# A nanobody against a Brassiceae RING-type domain-containing protein

Target sequence: MAAKEIDVGSSSFSGGDPCPICLGPILQESYLDTCFHKFCFGCIKQWIKVVSSKVSKPLSSVKCPLCKTDNISIIYNFDGHSFDRHYVDPNVTNGFVLTKEQRYRLQCYYTESGLLADVFDVPRFWKLKKFLQPNRWLESWLRRELQALMQEEDVDIILHHLVGVMDSFCKRTEQRRKQETRSGEVFQEQFKSVVAEAARPFLMARTDRFVDELELFLASGLNMEAYDAVYKKRLDKNNSRENGVANEAREGEESTRTRATPNLFLFEEDSD

Starting nanobody (VHH): EVQLVESGGGLVQAGGSLRLSCVASGIIIDEILMAWYRQPPGNERDWVATILDDETVYADSVKGRFTVSRDNAKNTLYLQMNSLEPEDTATYYCWDNNEQIWGQGTLVTVSS

Co-folded model of the target and the binder:
Amino acid sequence: MAAKEIDVGSSSFSGGDPCPICLGPILQESYLDTCFHKFCFGCIKQWIKVVSSKVSKPLSSVKCPLCKTDNISIIYNFDGHSFDRHYVDPNVTNGFVLTKEQRYRLQCYYTESGLLADVFDVPRFWKLKKFLQPNRWLESWLRRELQALMQEEDVDIILHHLVGVMDSFCKRTEQRRKQETRSGEVFQEQFKSVVAEAARPFLMARTDRFVDELELFLASGLNMEAYDAVYKKRLDKNNSRENGVANEAREGEESTRTRATPNLFLFEEDSD
Amino acid sequence: EVQLVESGGGLVQAGGSLRLSCVASGIIIDEILMAWYRQPPGNERDWVATILDDETVYADSVKGRFTVSRDNAKNTLYLQMNSLEPEDTATYYCWDNNEQIWGQGTLVTVSS
């Protein structure tokens, strides 16, 4: 952490207090969740291990080395807007055990966005104002995605906030129906902007990608099982094409059916 | 204006086959992502199959037994259902991504 801005010249903040455990500079700044005392992440984790090794049963909490307040988790990776959480109880892994589907979705947030926009005809979704139609699977989808991104079981606050923001946008748009002159692209920008503003305090750097994924789900009109199946199939096809192109080594040959919107020509057999 | 009308449902014994049809009017389906869903009695709608581009995708419960296809000349989507099981009993719905509308459904009953 050589580029860390720890010596700003302020006497109140002369690079921060040393870690109470190792007495050195705090590395990967961490807080206990109740008393908010600071430690190196590695140091407080080791402290918990040492305390845990003195008893034969799992601990659900640990007393702060400084103030003896009981704490149930370590807060770390705080960047001003979001944080990660590590629980003292070893049966609580990062507060929530992700399902296989949630782990897969979390991995998807690290792939290139936009690869699937052609599949679900995103521009048509906005042009036809389909965002005004209720989506009965939206809350279930949001819960899964937010749980995966935040790695927490209870996401009700952000979930209901986002639903409320989207609902309010749609209702305001409906009320302006007679005077409506905006294009699909303007609806897209404004809708995504209000959702991003609402989500940013919780999702931080992942916010814009989350909004892109939300757009894909809404444009699909599919339930979650169908959406995931289409999503997975398309990613596998793209990976196969990239490997095949690399193996063939020649650039300049055109594939007419890869990722073009609206390239949804159905493959059919002549049965008639 | 845009309509999807399913047909071909009925009563069939386990192990039997049925072919469902979904006739579209008001839209041309040859460029549209389309799907089949089903709603078992007293349950929510479950996804069955989707057609997109030159590919089809199936729910695990029907893979290998059901085949989705379409005939652009007849503007019709098909679901061929083979090796039917009592668990396949449901109202089957056609759905289209372009208008995001449903058909009225066709009932399939599989007796044991």

The site comprised two largely helical stretches of the target, roughly V119–W137 and L218–K237, the latter including a loop at G221–N223. Numbering is sequential along each chain, not by an antibody scheme. No experimental data stand behind these structures or binding outcomes; all are predictions. Each trial modified the best design so far, called the template.

## CDR2 and the CDR3 edge

Trial 1 made I51V in CDR2, where isoleucine had no persistent target contact. Predicted affinity was essentially neither gained nor lost, and the template stayed. Valine made no lasting contact either, which probably explains the tolerance.

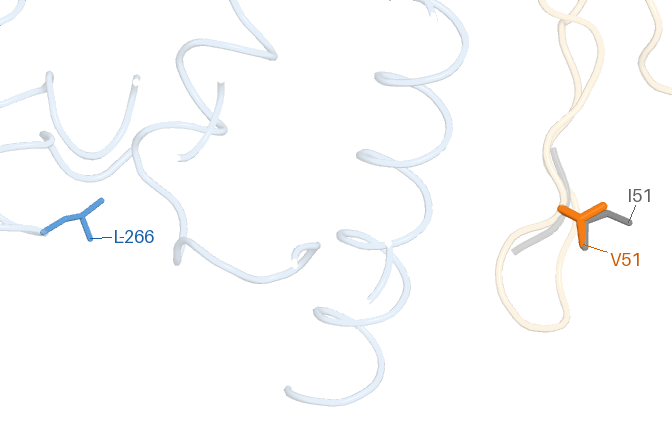
I51V near target L266, with the old side chain gray, the new one orange and the target blue. The close-ups each come from a single predicted structure, whose polar contacts are dashed; the text follows the consensus of the predictions, so the two can differ.

Trial 2 made E99Y in CDR3, where glutamate had a backbone hydrogen bond with target K130. The predicted affinity exceeded the template's, and Y99 was carried forward. Tyrosine kept that bond and rested against target L128, suggesting that its ring usefully covered a hydrophobic side chain.

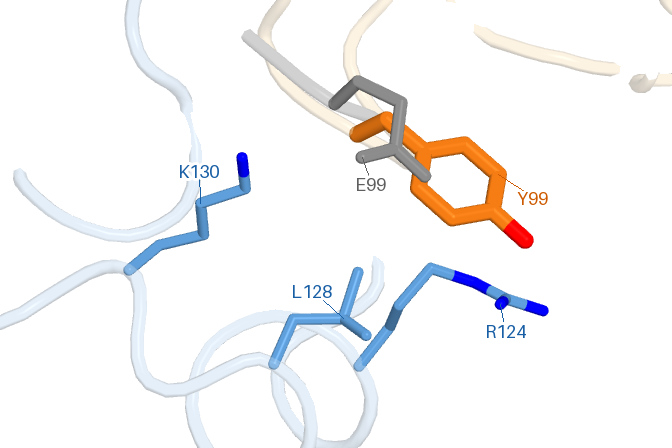
E99Y with target R124, L128 and K130.

Trial 3 made V57L in CDR2, where valine touched target A229 and K233. With this mutation the nanobody was expected to bind better, and L57 was kept. Leucine held both contacts and also reached target V230, which binder T50 stopped touching. The longer side chain probably fitted this helix face more fully.

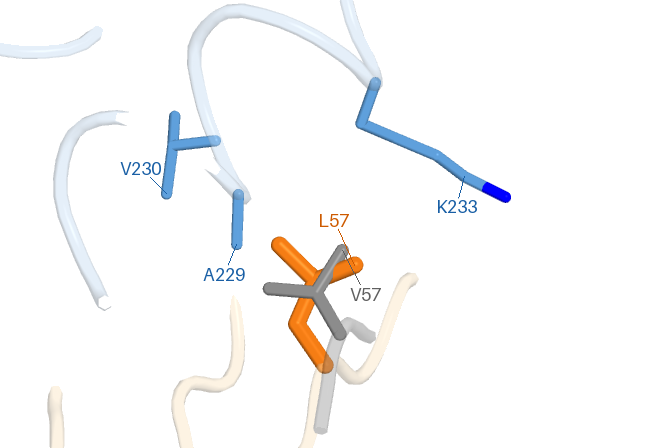
V57L with target A229, V230 and K233.

## CDR3 around target S220

Trial 4 made W95L, replacing a tryptophan that lay across target S220, G221 and L222. The modeled complex suggested looser binding, so W95 stayed. Leucine only grazed G221, and was apparently too small to cover the turn from helix into loop.

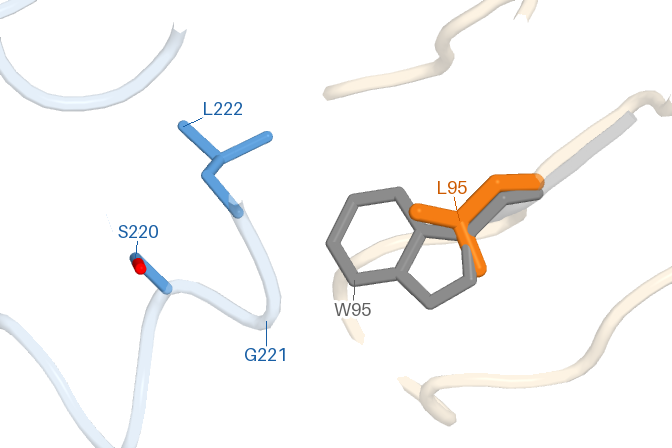
W95L with target S220, G221 and L222.

Trial 5 made N97I. The asparagine touched target F120 and hydrogen-bonded to the backbone of target A219 and S220. Much predicted affinity was lost, and N97 stayed. The model gave no reliable pose from which to read new contacts. Isoleucine's side chain cannot hydrogen-bond and branches close to the backbone, either of which might have mattered.

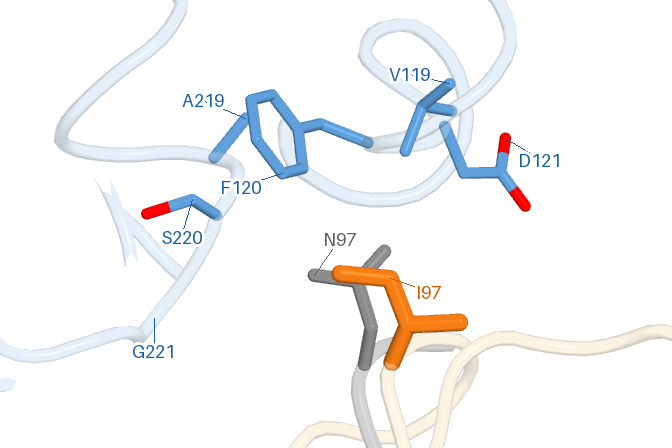
N97I with target residues including F120, A219 and S220.

## The CDR2 loop and binder position 99

Trial 6 made L52W, where leucine touched target V119. The computed affinity surpassed the template's, and W52 was adopted. Tryptophan retained V119 and extended to target V230 and K233, while binder E55 gained a salt bridge to K233. The large ring probably helped by spanning both stretches of the site, even though binder D53 lost its salt bridge to target R234.

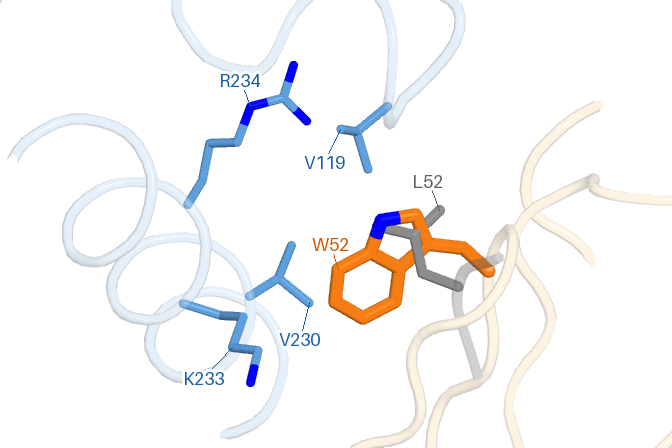
L52W with target V119, V230, K233 and R234.

Trial 7 made D53G, removing an aspartate that by then had no stable target partner. The nanobody was expected to bind about equally well, and the template stood. Glycine also made no contact, so this side chain seemed dispensable.

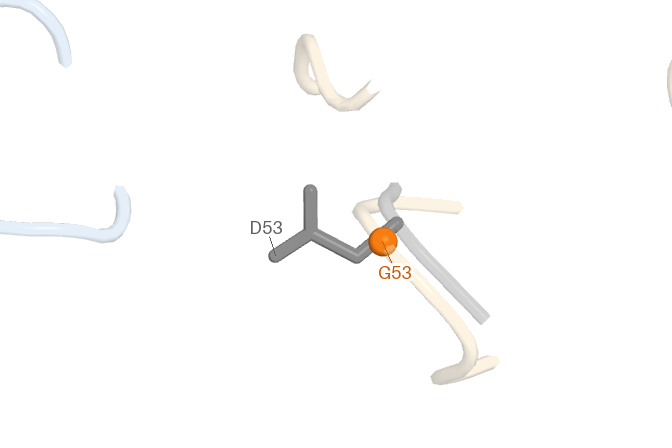
D53G, with no target residue close enough to draw.

Trial 8 made E55Y/Y99E. Binder E55 formed salt bridges with target K233 and K237, while Y99 touched target L128 and had a backbone bond with K130. The modeled complex suggested much looser binding, and neither mutation was kept. Y55 lay against both helix lysines and hydrogen-bonded to K237, but could not pair with their charges. E99 gave up L128 and formed a salt bridge with target R124. The reversal of trial 2 probably contributed, but the share due to E55Y was not isolated.

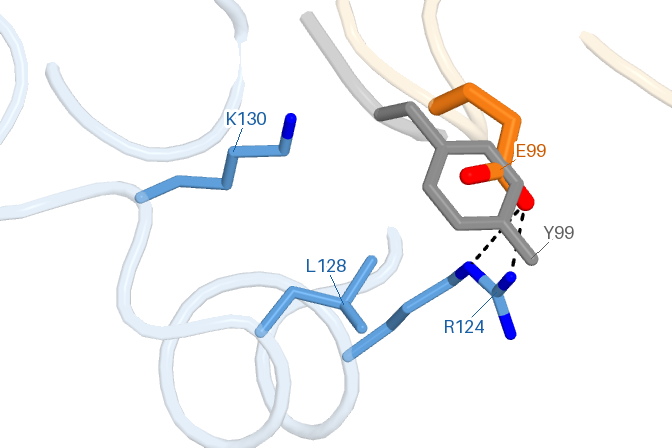
Y99E with target R124, L128 and K130.

## CDR3 near target F120 and K130, and CDR1

Trial 9 made N97F/Y99N. Binder N97 engaged target F120, A219 and S220, and Y99 engaged target L128 and K130. Predicted affinity fell sharply as a result, and the template stayed. F97 touched F120 and S220 without the hydrogen bonds to their neighboring backbone, while N99 left L128 and hydrogen-bonded to target R124. Binder L33, W52 and W95 also lost contacts, hinting at a wider disturbance that either mutation could have caused.

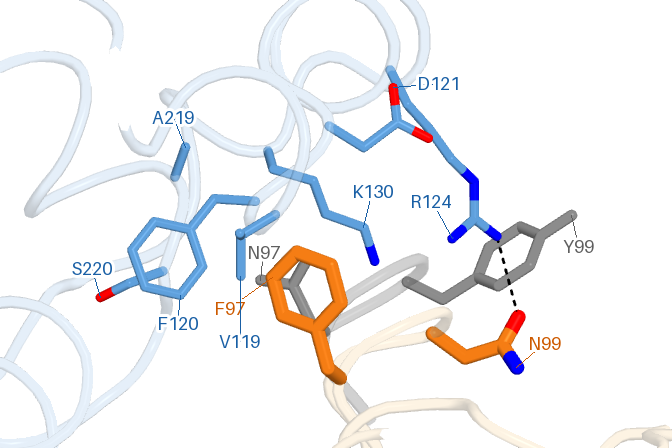
N97F/Y99N with target residues including F120, R124, K130 and S220.

Trial 10 made N97L/Y99L, again replacing the residues facing target F120 and L128. The predicted affinity trailed the template's, and the pair was dropped. L97 touched target F120 and S220 but made no hydrogen bonds. L99 kept the backbone bond with target K130 but missed L128. Either loss could have accounted for the decline.

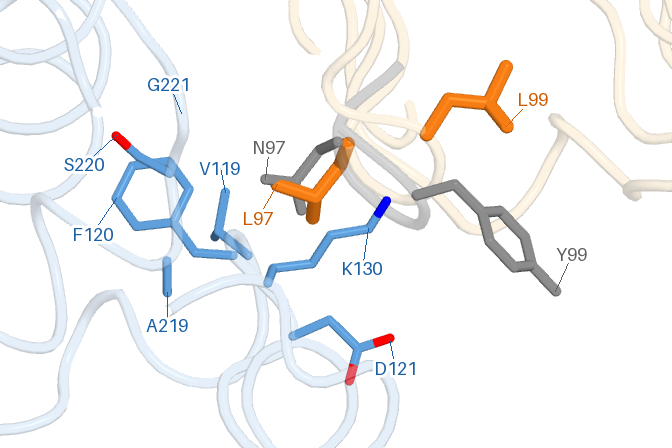
N97L/Y99L with target residues including F120, K130, A219 and S220.

Trial 11 made I28L in CDR1, at a residue with no consistent target contact. With it, the nanobody was expected to bind about as well as before, and the template was unchanged. Leucine likewise stayed off the target, as suits a conservative swap outside the interface.

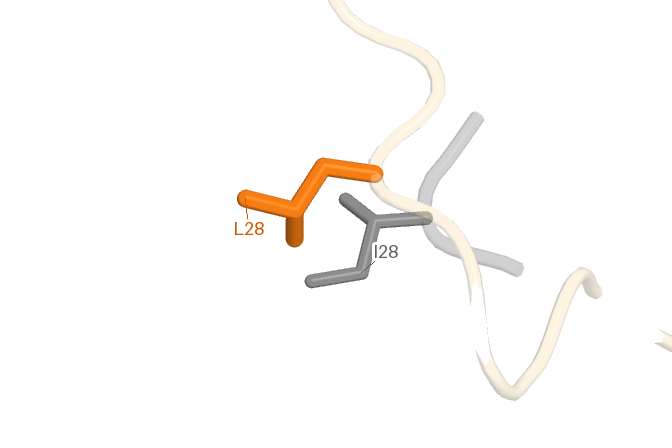
I28L, with no target residue near enough to show.

Trial 12 made Q100E. The glutamine touched target K130 and hydrogen-bonded to the backbone of target L218 and A219. The modeled complex suggested little change in binding, so Q100 stayed. Glutamate exchanged those bonds for a salt bridge with K130, apparently an even trade once neighboring contacts had adjusted.

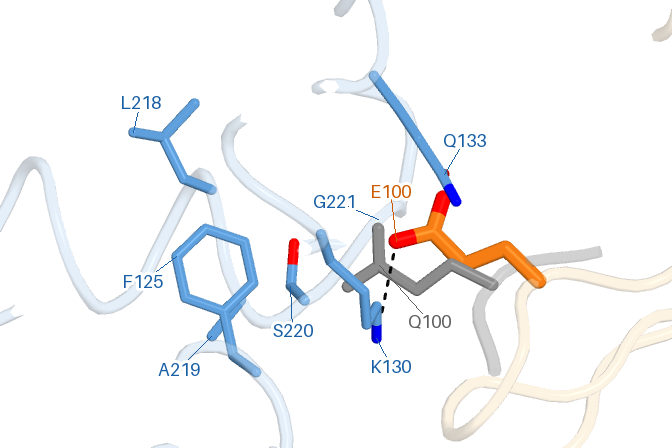
Q100E with target residues including K130, L218 and A219.

Trial 13 made Y99L alone, replacing the ring that rested on target L128. Predicted affinity was lost, and Y99 stayed. Leucine retained only the backbone bond with target K130, and binder W102 lost contact with target W137, as in trial 10. This supported a role for the ring against L128. It also left the cost of N97L uncertain, since Y99L alone gave a broadly similar decline.

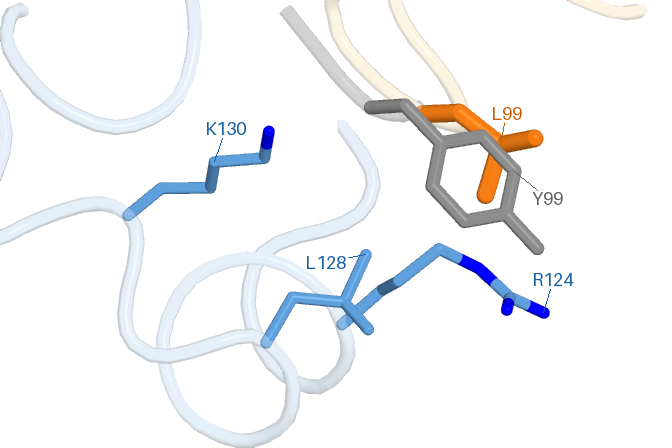
Y99L with target R124, L128 and K130.

## CDR2 at target A229–K233

Trial 14 made L57Y, where leucine sat against target A229, V230 and K233. The computed affinity fell far below the template's, and L57 stayed. Tyrosine touched the same residues, but binder W52 moved from V230 and K233 to target D118 and R234, and framework Y37 lost its packing against target N223. The ring probably crowded its neighbors.

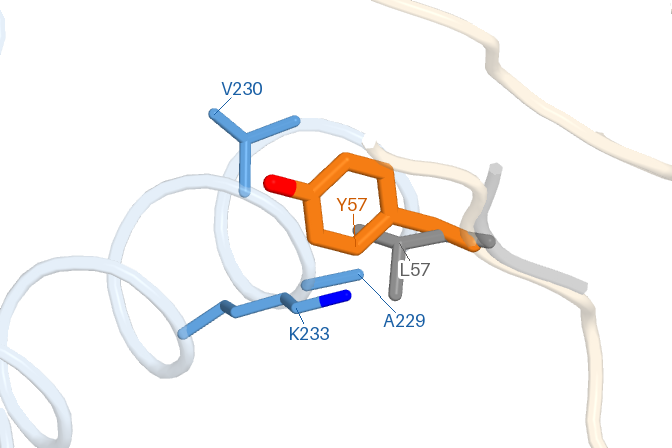
L57Y with target A229, V230 and K233.

Trial 15 made L57F, replacing the same helix-facing leucine. The nanobody was expected to bind far worse, and the template stood. Phenylalanine missed target V230, binder W52 again reached target R234, and binder Y37 lost both its packing and its hydrogen bond with target N223. Ring bulk, rather than the tyrosine hydroxyl, thus seemed the shared problem.

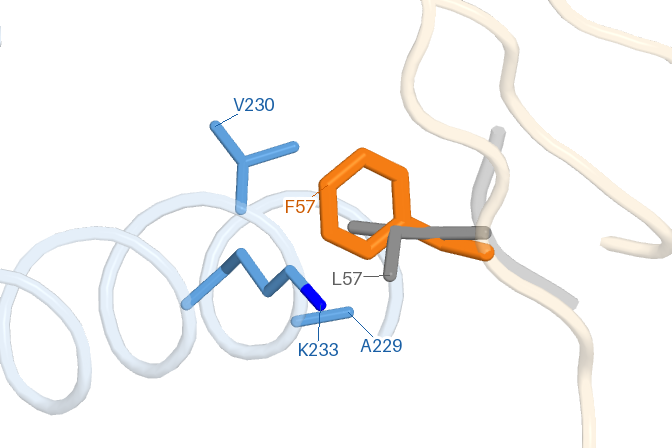
L57F with target A229, V230 and K233.

## CDR1, and CDR3 at target R124

Trial 16 made I28L/N98A. Binder I28 had no regular target partner, and N98 touched target R124. The modeled complex suggested tighter binding, and both mutations were kept. L28 remained out of contact, and A98 still touched R124. Because I28L alone had been neutral on the same template, N98A was the likelier cause, although the contacts did not explain the gain.

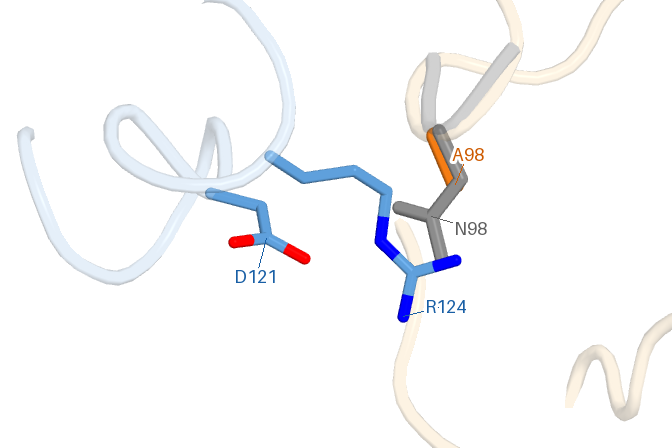
N98A with target D121 and R124.

## The whole interface

The best design carried I28L/L52W/V57L/N98A/E99Y. It was predicted to bind far better than the starting nanobody, and its interface was modeled with confidence.

Final sequence: EVQLVESGGGLVQAGGSLRLSCVASGILIDEILMAWYRQPPGNERDWVATIWDDETLYADSVKGRFTVSRDNAKNTLYLQMNSLEPEDTATYYCWDNAYQIWGQGTLVTVSS

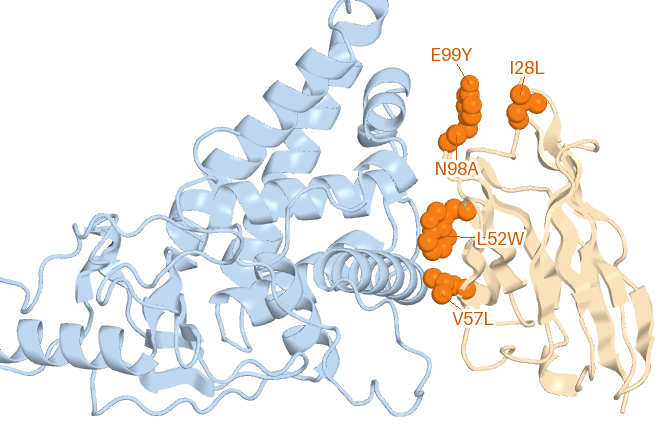
The final complex, with the target pale blue, the binder pale orange and the side chains that differ from the start as orange spheres.

In CDR2, the predictions favored hydrophobic side chains of particular sizes: tryptophan at 52 to span target V119, V230 and K233, and leucine at 57, where valine reached less of the helix and aromatic rings fared far worse. Binder E55 complemented target K233, though it was never changed alone.

In CDR3, they favored tryptophan at 95 over target S220–L222, tyrosine at 99 against target L128, and probably a small alanine at 98. Asparagine remained the safest choice at 97, where it hydrogen-bonded to the target backbone. Binder L33, Y37 and W47 also contacted the target but went untested, while binder positions 28, 51, 53 and 100 tolerated the substitutions tried.

The predictions argued against replacing the binder's rings at 95 and 99 with smaller side chains, placing isoleucine at 97, or putting tyrosine or phenylalanine at 57.